# Residue Changes at the Interface with an AbiEi Family Antitoxin Domain

The target is a type IV toxin-antitoxin system AbiEi family antitoxin domain-containing protein from Pseudomonadota.

Target sequence: MSTAVDRHLRELVKDGRVKKLAQGMYYVPRVSSHGPVPPEDAEVVGSFLRDTEFLVFSPSAYNAVGLGTTQLYNCTLVYNHKRHGVFKLGNRQFDFRVKPRFPKKLTPEFLFVDLLNNLEQLAEDRDAVLRRAQTKLPSFDPGRLKRALSKFGSVATRKRTNGWLNV

Starting binder, the first template: NNFPRLELEVGLDLKLSAYPQQGSPDHVFINVYIPDPEAYARKRRELSEEEIEEEDEKAGELVRAVIELVIADGLEAAIRRYAGQ

Computed backbone of the complex, before any changes:
């Protein structure tokens, strides 16, 4: 990047007149904002990827389906088609993972399947997570869950759950 | 799609884009980027140090001028002044 360009951008950021998200990525708040509202995660991620196809969520979302999880790292997950790795955008860290398929919106069935896909990456006891998942299984619609397993489940997850839904 | 957007070459193989994002009407996003890093590096190797410095200073001044206009008068003003340059 040009040294002079970088200098001017640094000065504008230092003055508080623009906010920096990442190298080469900035935004200007509108003057009349009554209190600065930071951009939503989806807007920041969409700008970074230059893409509208992605899924952003926190690992804490697994708790909403009653499966208990760990806060393995202070990162929000981003499933997408373009970038892989951990990036800091503004004051937040995002863990970008390239995936061939993911839903447009989070669903309980996807979260169940995705937790099992990521079982090896969790800090929790694998057997405890699996027991909780089986305990919570009746709370899911079997048809929706079967479709989510087929559509989003890894080979390991599909093998592991074989016979869990005897329908 | 009437999404207003500025795309501007601000230096040798260096671009600025400015646009609002859906869902956050209070924000104008600005990206300063190198579309072709190999071309960028190649052109800079072919210039003297003085030529590089002059081009860098021009790019810096233009980037700042565009952003200052967005801050002062909004994105539409910047588009009117710089679009097509």
């Amino acid at each position: 990047m040009s040294t002079a360009v970088d200098r001017h951008l640094r000065e504008l950021v230092k003055d508080g007149r623009v906010k920096k998200l990442a190298q080469g990525m900035y935004y200007v708040p509108r003057v009349s904002s009554h209190g600065p509202v930071p951009p939503e995660d989806a807007e920041v991620v969409g700008s970074f990827l230059r893409d509208t196809e992605f899924l952003v969520f926190s690992p804490s979302a697994y708790n909403a389906v009653g499966l208990g999880t760990t806060q393995l790292y202070n990162c929000t997950l981003v499933y997408n088609h373009k970038r892989h790795g951990v990036f800091k955008l503004g004051n937040r860290q995002f863990d970008f993972r390239v995936k061939p398929r993911f839903p447009k919106k989070l669903t309980p069935e996807f979260l169940f399947v995705d937790l099992l896909n990521n079982l090896e990456q969790l800090a929790e006891d694998r057997d405890a997570v699996l027991r909780r998942a089986q305990t919570k299984l009746p709370s899911f619609d079997p048809g929706r869950l079967k479709r989510a397993l087929s559509k989003f489940g890894s080979v390991a997850t599909r093998k592991r759950t074989n016979g869990w839904l005897n329908v | 799609n009437n999404f207003p957007r500025l795309e501007l070459e601000v230096g040798l193989d260096l671009k600025l884009s400015a646009y609002p994002q859906q869902g956050s009407p209070d924000h104008v996003f600005i990206n300063v980027y190198i579309p072709d890093p190999e071309a960028y590096a190649r052109k800079r190797r072919e210039l003297s140090e003085e030529e590089i410095e002059e081009e860098d200073e021009k790019a810096g001044e233009l980037v700042r001028a565009v952003i200052e206009l967005v801050i002062a008068d909004g994105l539409e003003a910047a588009i009117r002044r710089y679009a097509g340059q």

Everything reported here about structure and binding is a computed prediction; nothing was measured.

## The paired strands

The first variant carried S24A and I30W. Against the target, it was predicted to perform worse than the template. Ser24, in the binder's second strand, had no steady contact with the target, and neither did Ala24. Ile30, in the third strand, shared a backbone-to-backbone hydrogen bond with the target's Tyr26 and rested its side chain on Val28. Trp30 kept both and spread onto Tyr26 and Tyr27. Elsewhere, binder Gln21 lost its contact with the target's Glu43, and Val70 lost Val28. The bulk of tryptophan may have cost more than its added contacts returned, though the pair was not separated. The template stayed as it was.

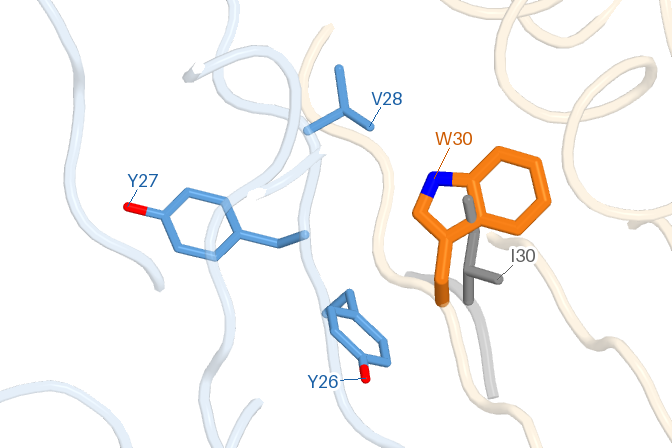
I30W beside target residues Tyr26, Tyr27 and Val28, with the old side chain in gray, the new one in orange and the target's residues in blue. In every panel, a dashed line is a polar contact in that particular model; some don't hold up in repeat predictions, and the text doesn't count them.

The next variant combined G23S and Y40R. Following these mutations, the complex with the target was predicted to be more stable. Gly23, in the second strand, had made no steady contact; at Ser23 the binder's backbone formed a hydrogen bond to the target's Glu43. Position 40, in the first helix, only grazed Met1 and Ser2, whether as tyrosine or arginine. Gln21 also gained a hydrogen bond to the backbone of Glu40, and Asp56 one to the backbone of Thr3, while a backbone bond between Asp26 and Arg30 was lost. Because serine is less flexible than glycine, it may have steadied the strand, but Y40R came with it and the credit is shared. Both mutations entered the template.

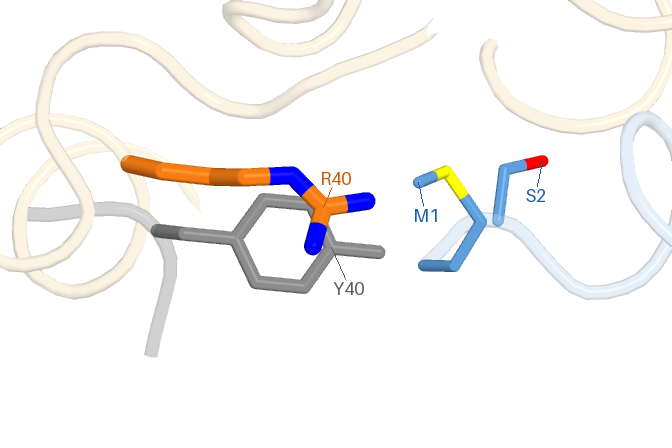
Y40R near target residues Met1 and Ser2.

V32I and A72K followed. Relative to the template, this variant probably binds about the same. Val32, in the third strand, held a backbone-to-backbone hydrogen bond with the target's Gly24. Ile32 kept it and touched Met1 as well. Position 72, in the second helix, had no steady contact before or after. Valine and isoleucine differ by a single carbon, which probably explains why so little changed. Neither mutation was carried forward.

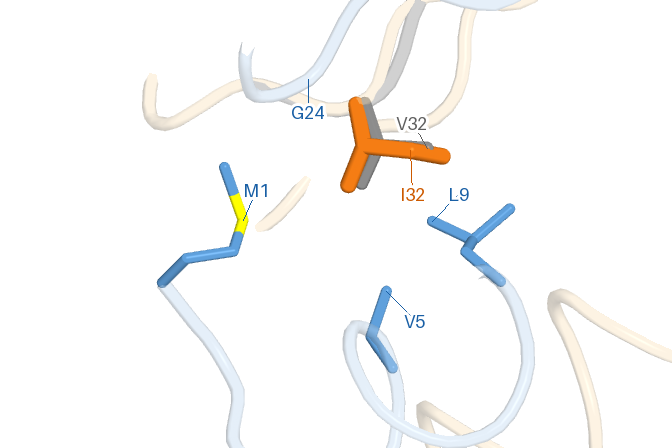
V32I near target residues Met1, Val5, Leu9 and Gly24.

## The first strand and the loop beyond it

V10I and K15G lie in the first strand and the loop after it. Applied to this binder, they were predicted to yield a tighter binder of the target. Neither position touched the target before or after, so any effect must be indirect. Around them, the side chain of Ser23 now formed a hydrogen bond to Glu43. Tyr19 exchanged a hydrogen bond to Ser47 for contact with Arg50, and Gln21 gave up Pro39 and its bond to the backbone of Glu40. The contacts do not show how the two mutations brought this about, or which mattered more. Both joined the template.

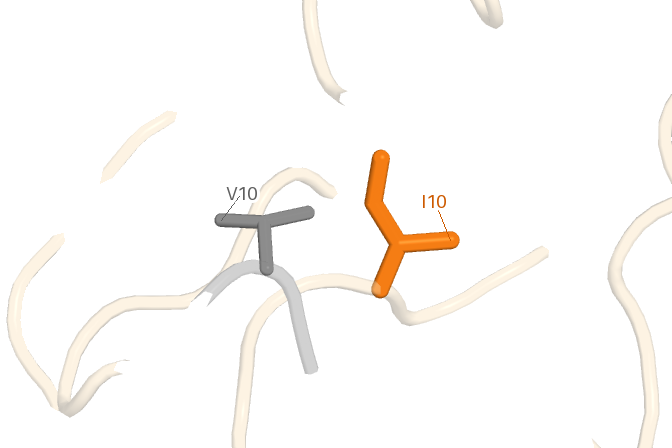
V10I, with the old binder laid onto the new pose and no target residue close enough to be drawn.

## The second helix and its surroundings

The variant with V32I and I67W was predicted to perform far worse than the template. Ile67, in the second helix, sat against the target's Leu12. Trp67 reached much further, to Leu9, Leu12, Val18, Tyr26, Tyr27 and Val28. Ile32 kept its bond to Gly24 but shifted from Met1 to Val5. Meanwhile Ser24 lost a hydrogen bond to Glu43, and Tyr19 lost Arg50. V32I had made little difference alongside A72K, so suspicion falls on I67W: the large ring system may have displaced better contacts elsewhere. The template was kept.

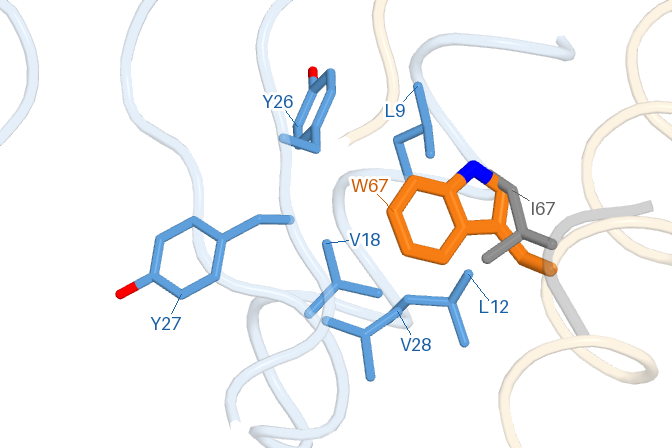
I67W among target residues Leu9, Leu12, Val18, Tyr26, Tyr27 and Val28.

R5K and I71F came next. With both in place, the binder's engagement with the target would likely be impaired. Arg5, in a loop, had brushed Thr52, and Lys5 lost even that. Ile71, in the second helix, lay against Arg17 and Val28, and Phe71 met the same two residues. Away from these sites, Ser24 lost its hydrogen bond to Glu43. The wider phenylalanine ring may have suited this spot less well, but the direct contacts do not settle it. The template did not change.

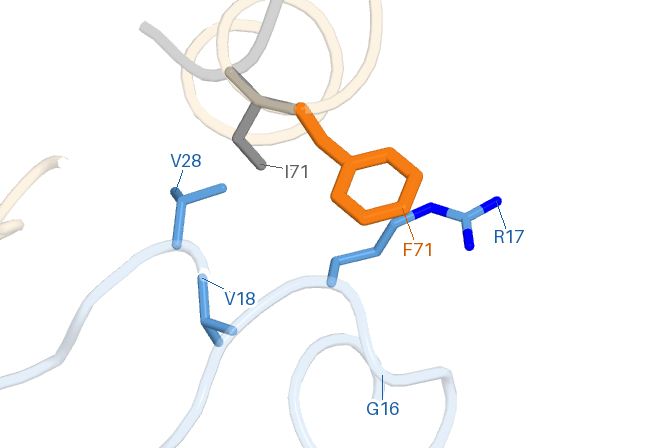
I71F near target residues Gly16, Arg17, Val18 and Val28.

One helical turn apart, R64W and E68Q were tested together. Against the target, this variant was predicted to perform worse than the template. Arg64 had formed a hydrogen bond to His8 and a salt bridge with Glu11 while lying against His8 and Leu12. Trp64 kept only the contacts with His8 and Leu12. Glu68 had a salt bridge with Arg17, and neutral Gln68 merely grazed Arg17 and Leu12. The loss of two pairings between opposite charges plausibly accounts for the decline, though not for how much each contributed. Neither mutation was kept.

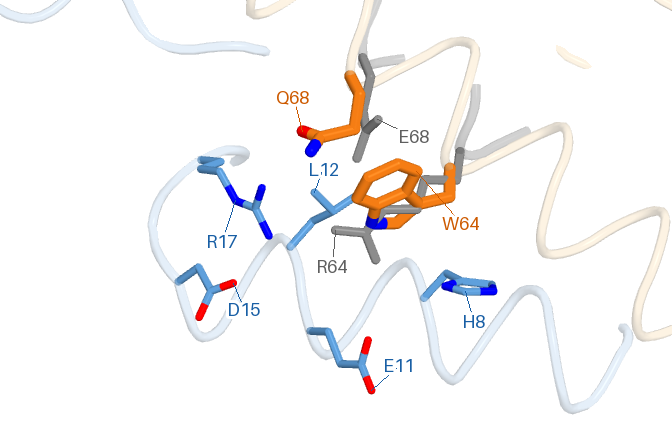
R64W and E68Q near target residues His8, Glu11, Leu12, Asp15 and Arg17.

In the variant with R40H and E57Q, the complex with the target was predicted to be about equally stable. Arg40 had only brushed Ser2, and His40 made no steady contact. Glu57, in the second helix, had a salt bridge with the target's Arg7; Gln57, similar in size but uncharged, formed a hydrogen bond to the same arginine. That polar contact may have stood in for the lost charge pairing. The template stood.

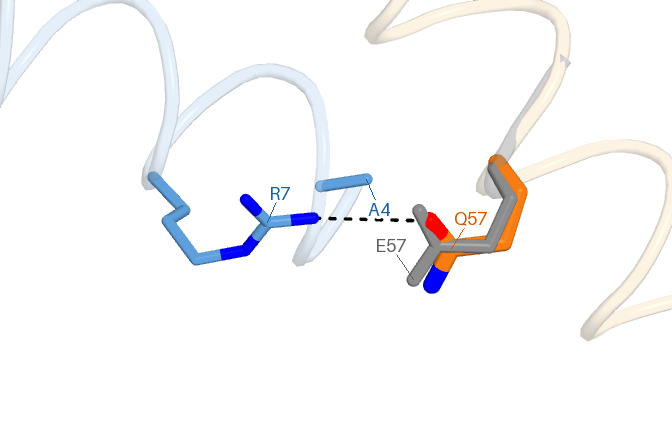
E57Q near target residues Ala4 and Arg7.

L16K and I71V were then combined. Relative to the template, this variant probably binds about the same. Leu16, in a loop, had grazed Ser2 and Val5, and Lys16 had no steady contact. Val71 still met Arg17 and Val28. Ser23 lost its contacts with Glu43, but Ser17 gained a hydrogen bond to that residue's backbone, and Asp13 formed a salt bridge with Arg50. Valine is only slightly smaller than isoleucine and just as greasy, which may be why the helix tolerated it. The template was unchanged.

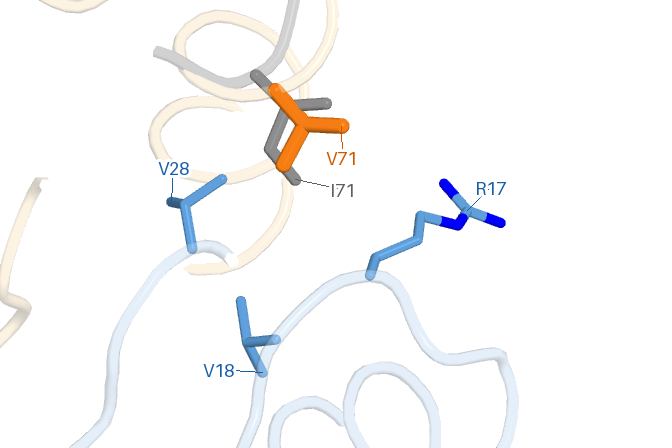
I71V near target residues Arg17, Val18 and Val28.

## Phe29 and its neighbors

F29L and E57D, applied to this binder, were predicted to yield a looser binder of the target. Phe29, in the third strand, touched Leu21, Met25, Tyr27, Pro39, Glu43, Val44 and Ser47. Leu29 kept only Pro39 and Glu43. Asp57, one carbon shorter than glutamate, lost the salt bridge with Arg7. A smaller hydrophobic side chain and a shorter acid both reduced contact, and either could have contributed. The template remained.

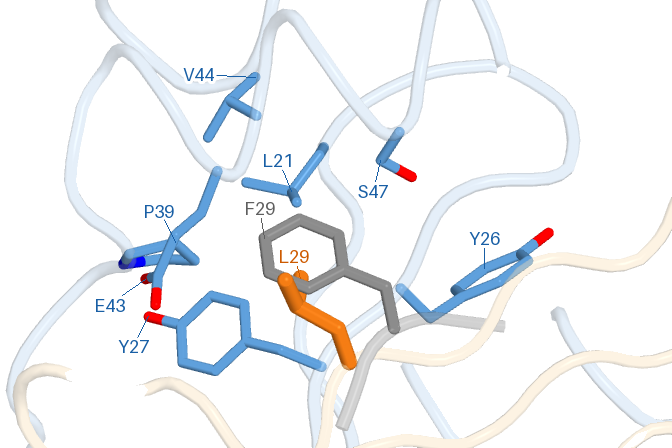
F29L near target residues Leu21, Tyr26, Tyr27, Pro39, Glu43, Val44 and Ser47.

The variant with S23D and V32I was predicted to perform worse than the template. Ser23 had formed a hydrogen bond to Glu43, whereas Asp23 had no steady contact. Ile32 kept Val32's contacts with Met1 and Gly24. Phe29 also lost Met25 and Val44. An aspartate facing a glutamate sets two negative charges near each other, and this repulsion is the likelier reason, since V32I had changed little beside A72K. Neither was adopted.

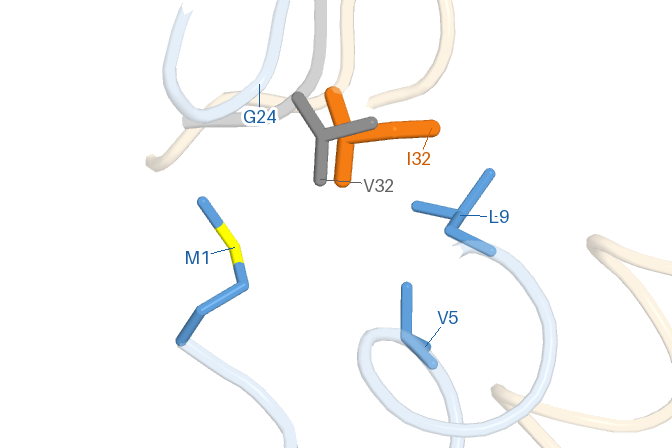
V32I near target residues Met1, Val5, Leu9 and Gly24.

With R5H and F29M, the binder's engagement with the target would likely be preserved, at about the template's level. His5 lost Arg5's light touch on Thr52. Met29 kept only Pro39 and Glu43 from phenylalanine's wide set, and Ser23 lost Glu43. In return, Gln21 formed hydrogen bonds to the backbones of Val37 and Pro38, and Tyr19 one to Ser47. Those polar gains may have offset the losses. The template was retained.

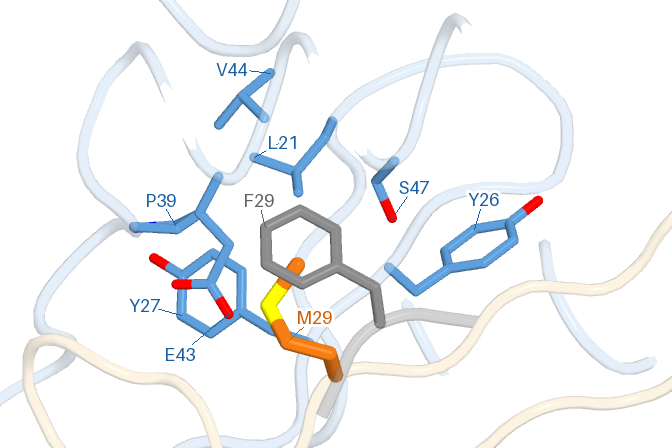
F29M near target residues Leu21, Tyr26, Tyr27, Pro39, Glu43, Val44 and Ser47.

Q21M and E68P followed. Against the target, the variant was predicted to perform worse than the template. Gln21, in the second strand, had only skimmed Ser47, while Met21 met Tyr27, Pro39 and Glu43. Pro68 lost the salt bridge that Glu68 had formed with Arg17. Ser24 lost its hydrogen bond to Glu43, although the backbones of Gln22 and Ser23 gained bonds to it. The missing charge pairing, in a helix that proline tends to disturb, may have outweighed methionine's gains. The template held.

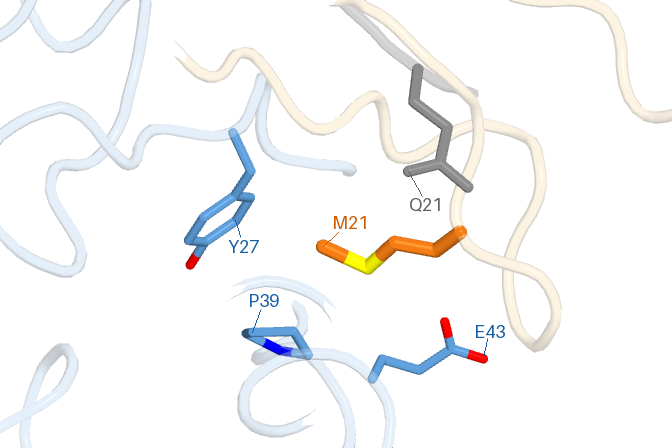
Q21M near target residues Tyr27, Pro39 and Glu43, with the old binder laid onto the new pose.

S23D and F29L were next paired. Following both, the complex with the target was predicted to be far less stable. Asp23 again had no steady contact in place of serine's hydrogen bond to Glu43, and Leu29 kept only Glu43 from phenylalanine's set. Ser24 lost its bond to Glu43, and His27 its contact with Pro39. Like charges at one position and lost hydrophobic bulk at the other would both be expected to hurt. The template was unaltered.

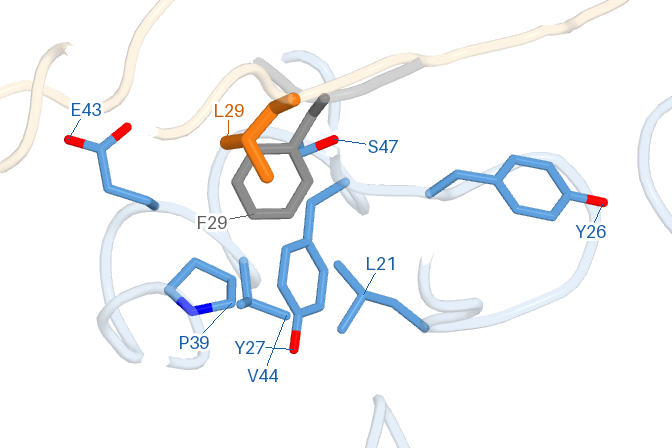
F29L near target residues Leu21, Tyr26, Tyr27, Pro39, Glu43, Val44 and Ser47.

Relative to the template, the variant with F29Y and D56E probably binds worse. Tyr29 gained a hydrogen bond to Glu43 and kept most of phenylalanine's contacts, losing Met25 and Val44. Asp56, in the second helix, had formed hydrogen bonds to Ser2 and to the backbones of Thr3 and Ala4; the longer Glu56 only touched Ser2. Those lost bonds are a plausible cause, but F29Y cannot be cleared. Neither mutation was taken up.

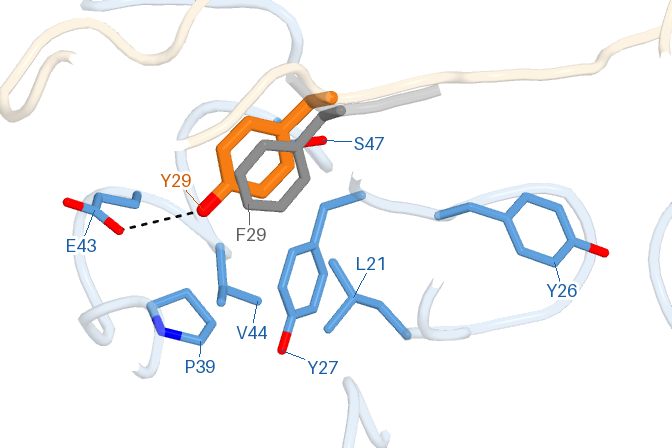
F29Y near target residues Leu21, Tyr26, Tyr27, Pro39, Glu43, Val44 and Ser47.

## The Asp26 loop and the helical face

D26A and G60V, applied to this binder, were predicted to yield a looser binder of the target. Asp26, in the loop before the third strand, had grazed Val28, Arg30 and Val37; Ala26 grazed Arg30 and Glu43. Gly60, in the second helix, had lightly met Ala4, Val5 and His8, and Val60 lay more firmly on Ala4 and Val5. Ser23 lost its contacts with Glu43. Valine's added bulk may have strained a close approach, but the contacts do not isolate it from D26A. The template stayed in place.

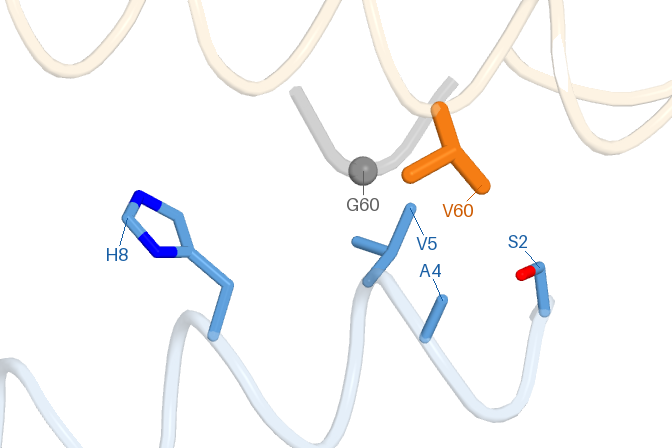
G60V near target residues Ser2, Ala4, Val5 and His8.

The variant with S23N and I71M was predicted to perform far worse than the template. Asn23 only skimmed Glu40 and Glu43, without serine's hydrogen bond. Met71 kept Ile71's contacts with Arg17 and Val28. Ser24 and His27 also lost their hydrogen bonds to Glu43. Asparagine is polar but larger than serine, so size may matter here as well as polarity. The template was not replaced.

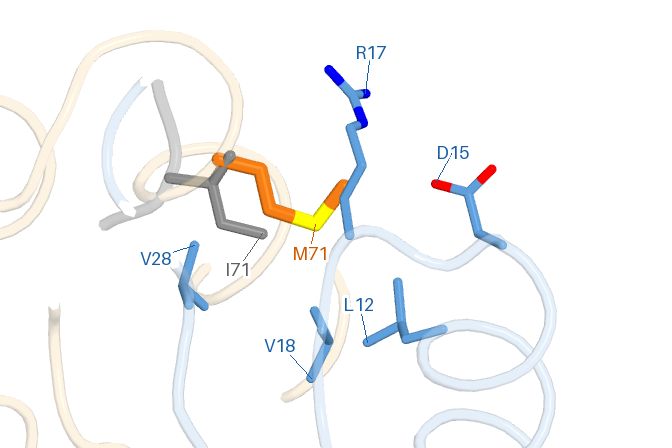
I71M near target residues Leu12, Asp15, Arg17, Val18 and Val28.

## What this target wants from a binder

The best design by prediction carries G23S, Y40R, V10I and K15G, and is expected to bind better than the starting binder.

Final sequence: NNFPRLELEIGLDLGLSAYPQQSSPDHVFINVYIPDPEARARKRRELSEEEIEEEDEKAGELVRAVIELVIADGLEAAIRRYAGQ

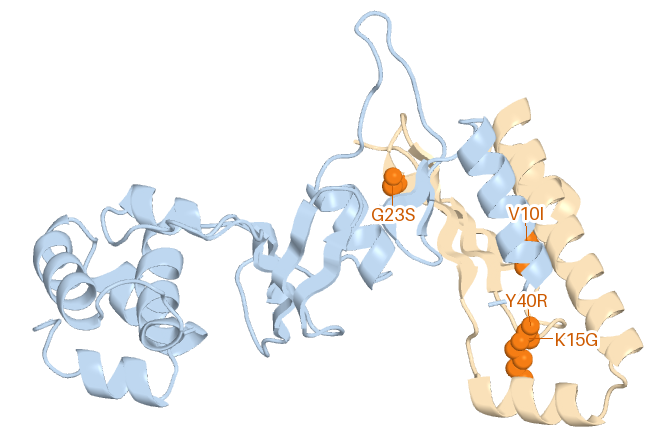
The whole final complex, with the target in pale blue, the binder in pale orange and the side chains that differ from the start as orange spheres.

The predictions favor a small polar residue at position 23, where serine can reach the target's Glu43. Aspartate and asparagine there appeared only in variants that fell, always with a partner mutation. Position 29 favors a large hydrophobic side chain: phenylalanine served best, methionine held level in its one pairing, and both variants with leucine declined.

On the second helix, the charges of Arg64 and Glu68 appear worth keeping opposite the target's Glu11 and Arg17. Position 57 seems to need a side chain long enough to reach Arg7, with glutamine an acceptable stand-in for glutamate. Asp56 suits the target's first residues. Position 71 accepted valine in place of isoleucine, while phenylalanine and methionine came with losses. Position 32 seems content with valine or isoleucine.

The predictions advise against tryptophan at positions 30 and 67, and urge caution with bulk at position 60. I30W, I67W and Q21M all added contacts in variants that declined, so more contact is not by itself a better interface. The gain that came with V10I and K15G, far from the target, is a reminder that some improvements are not explained by contacts at all.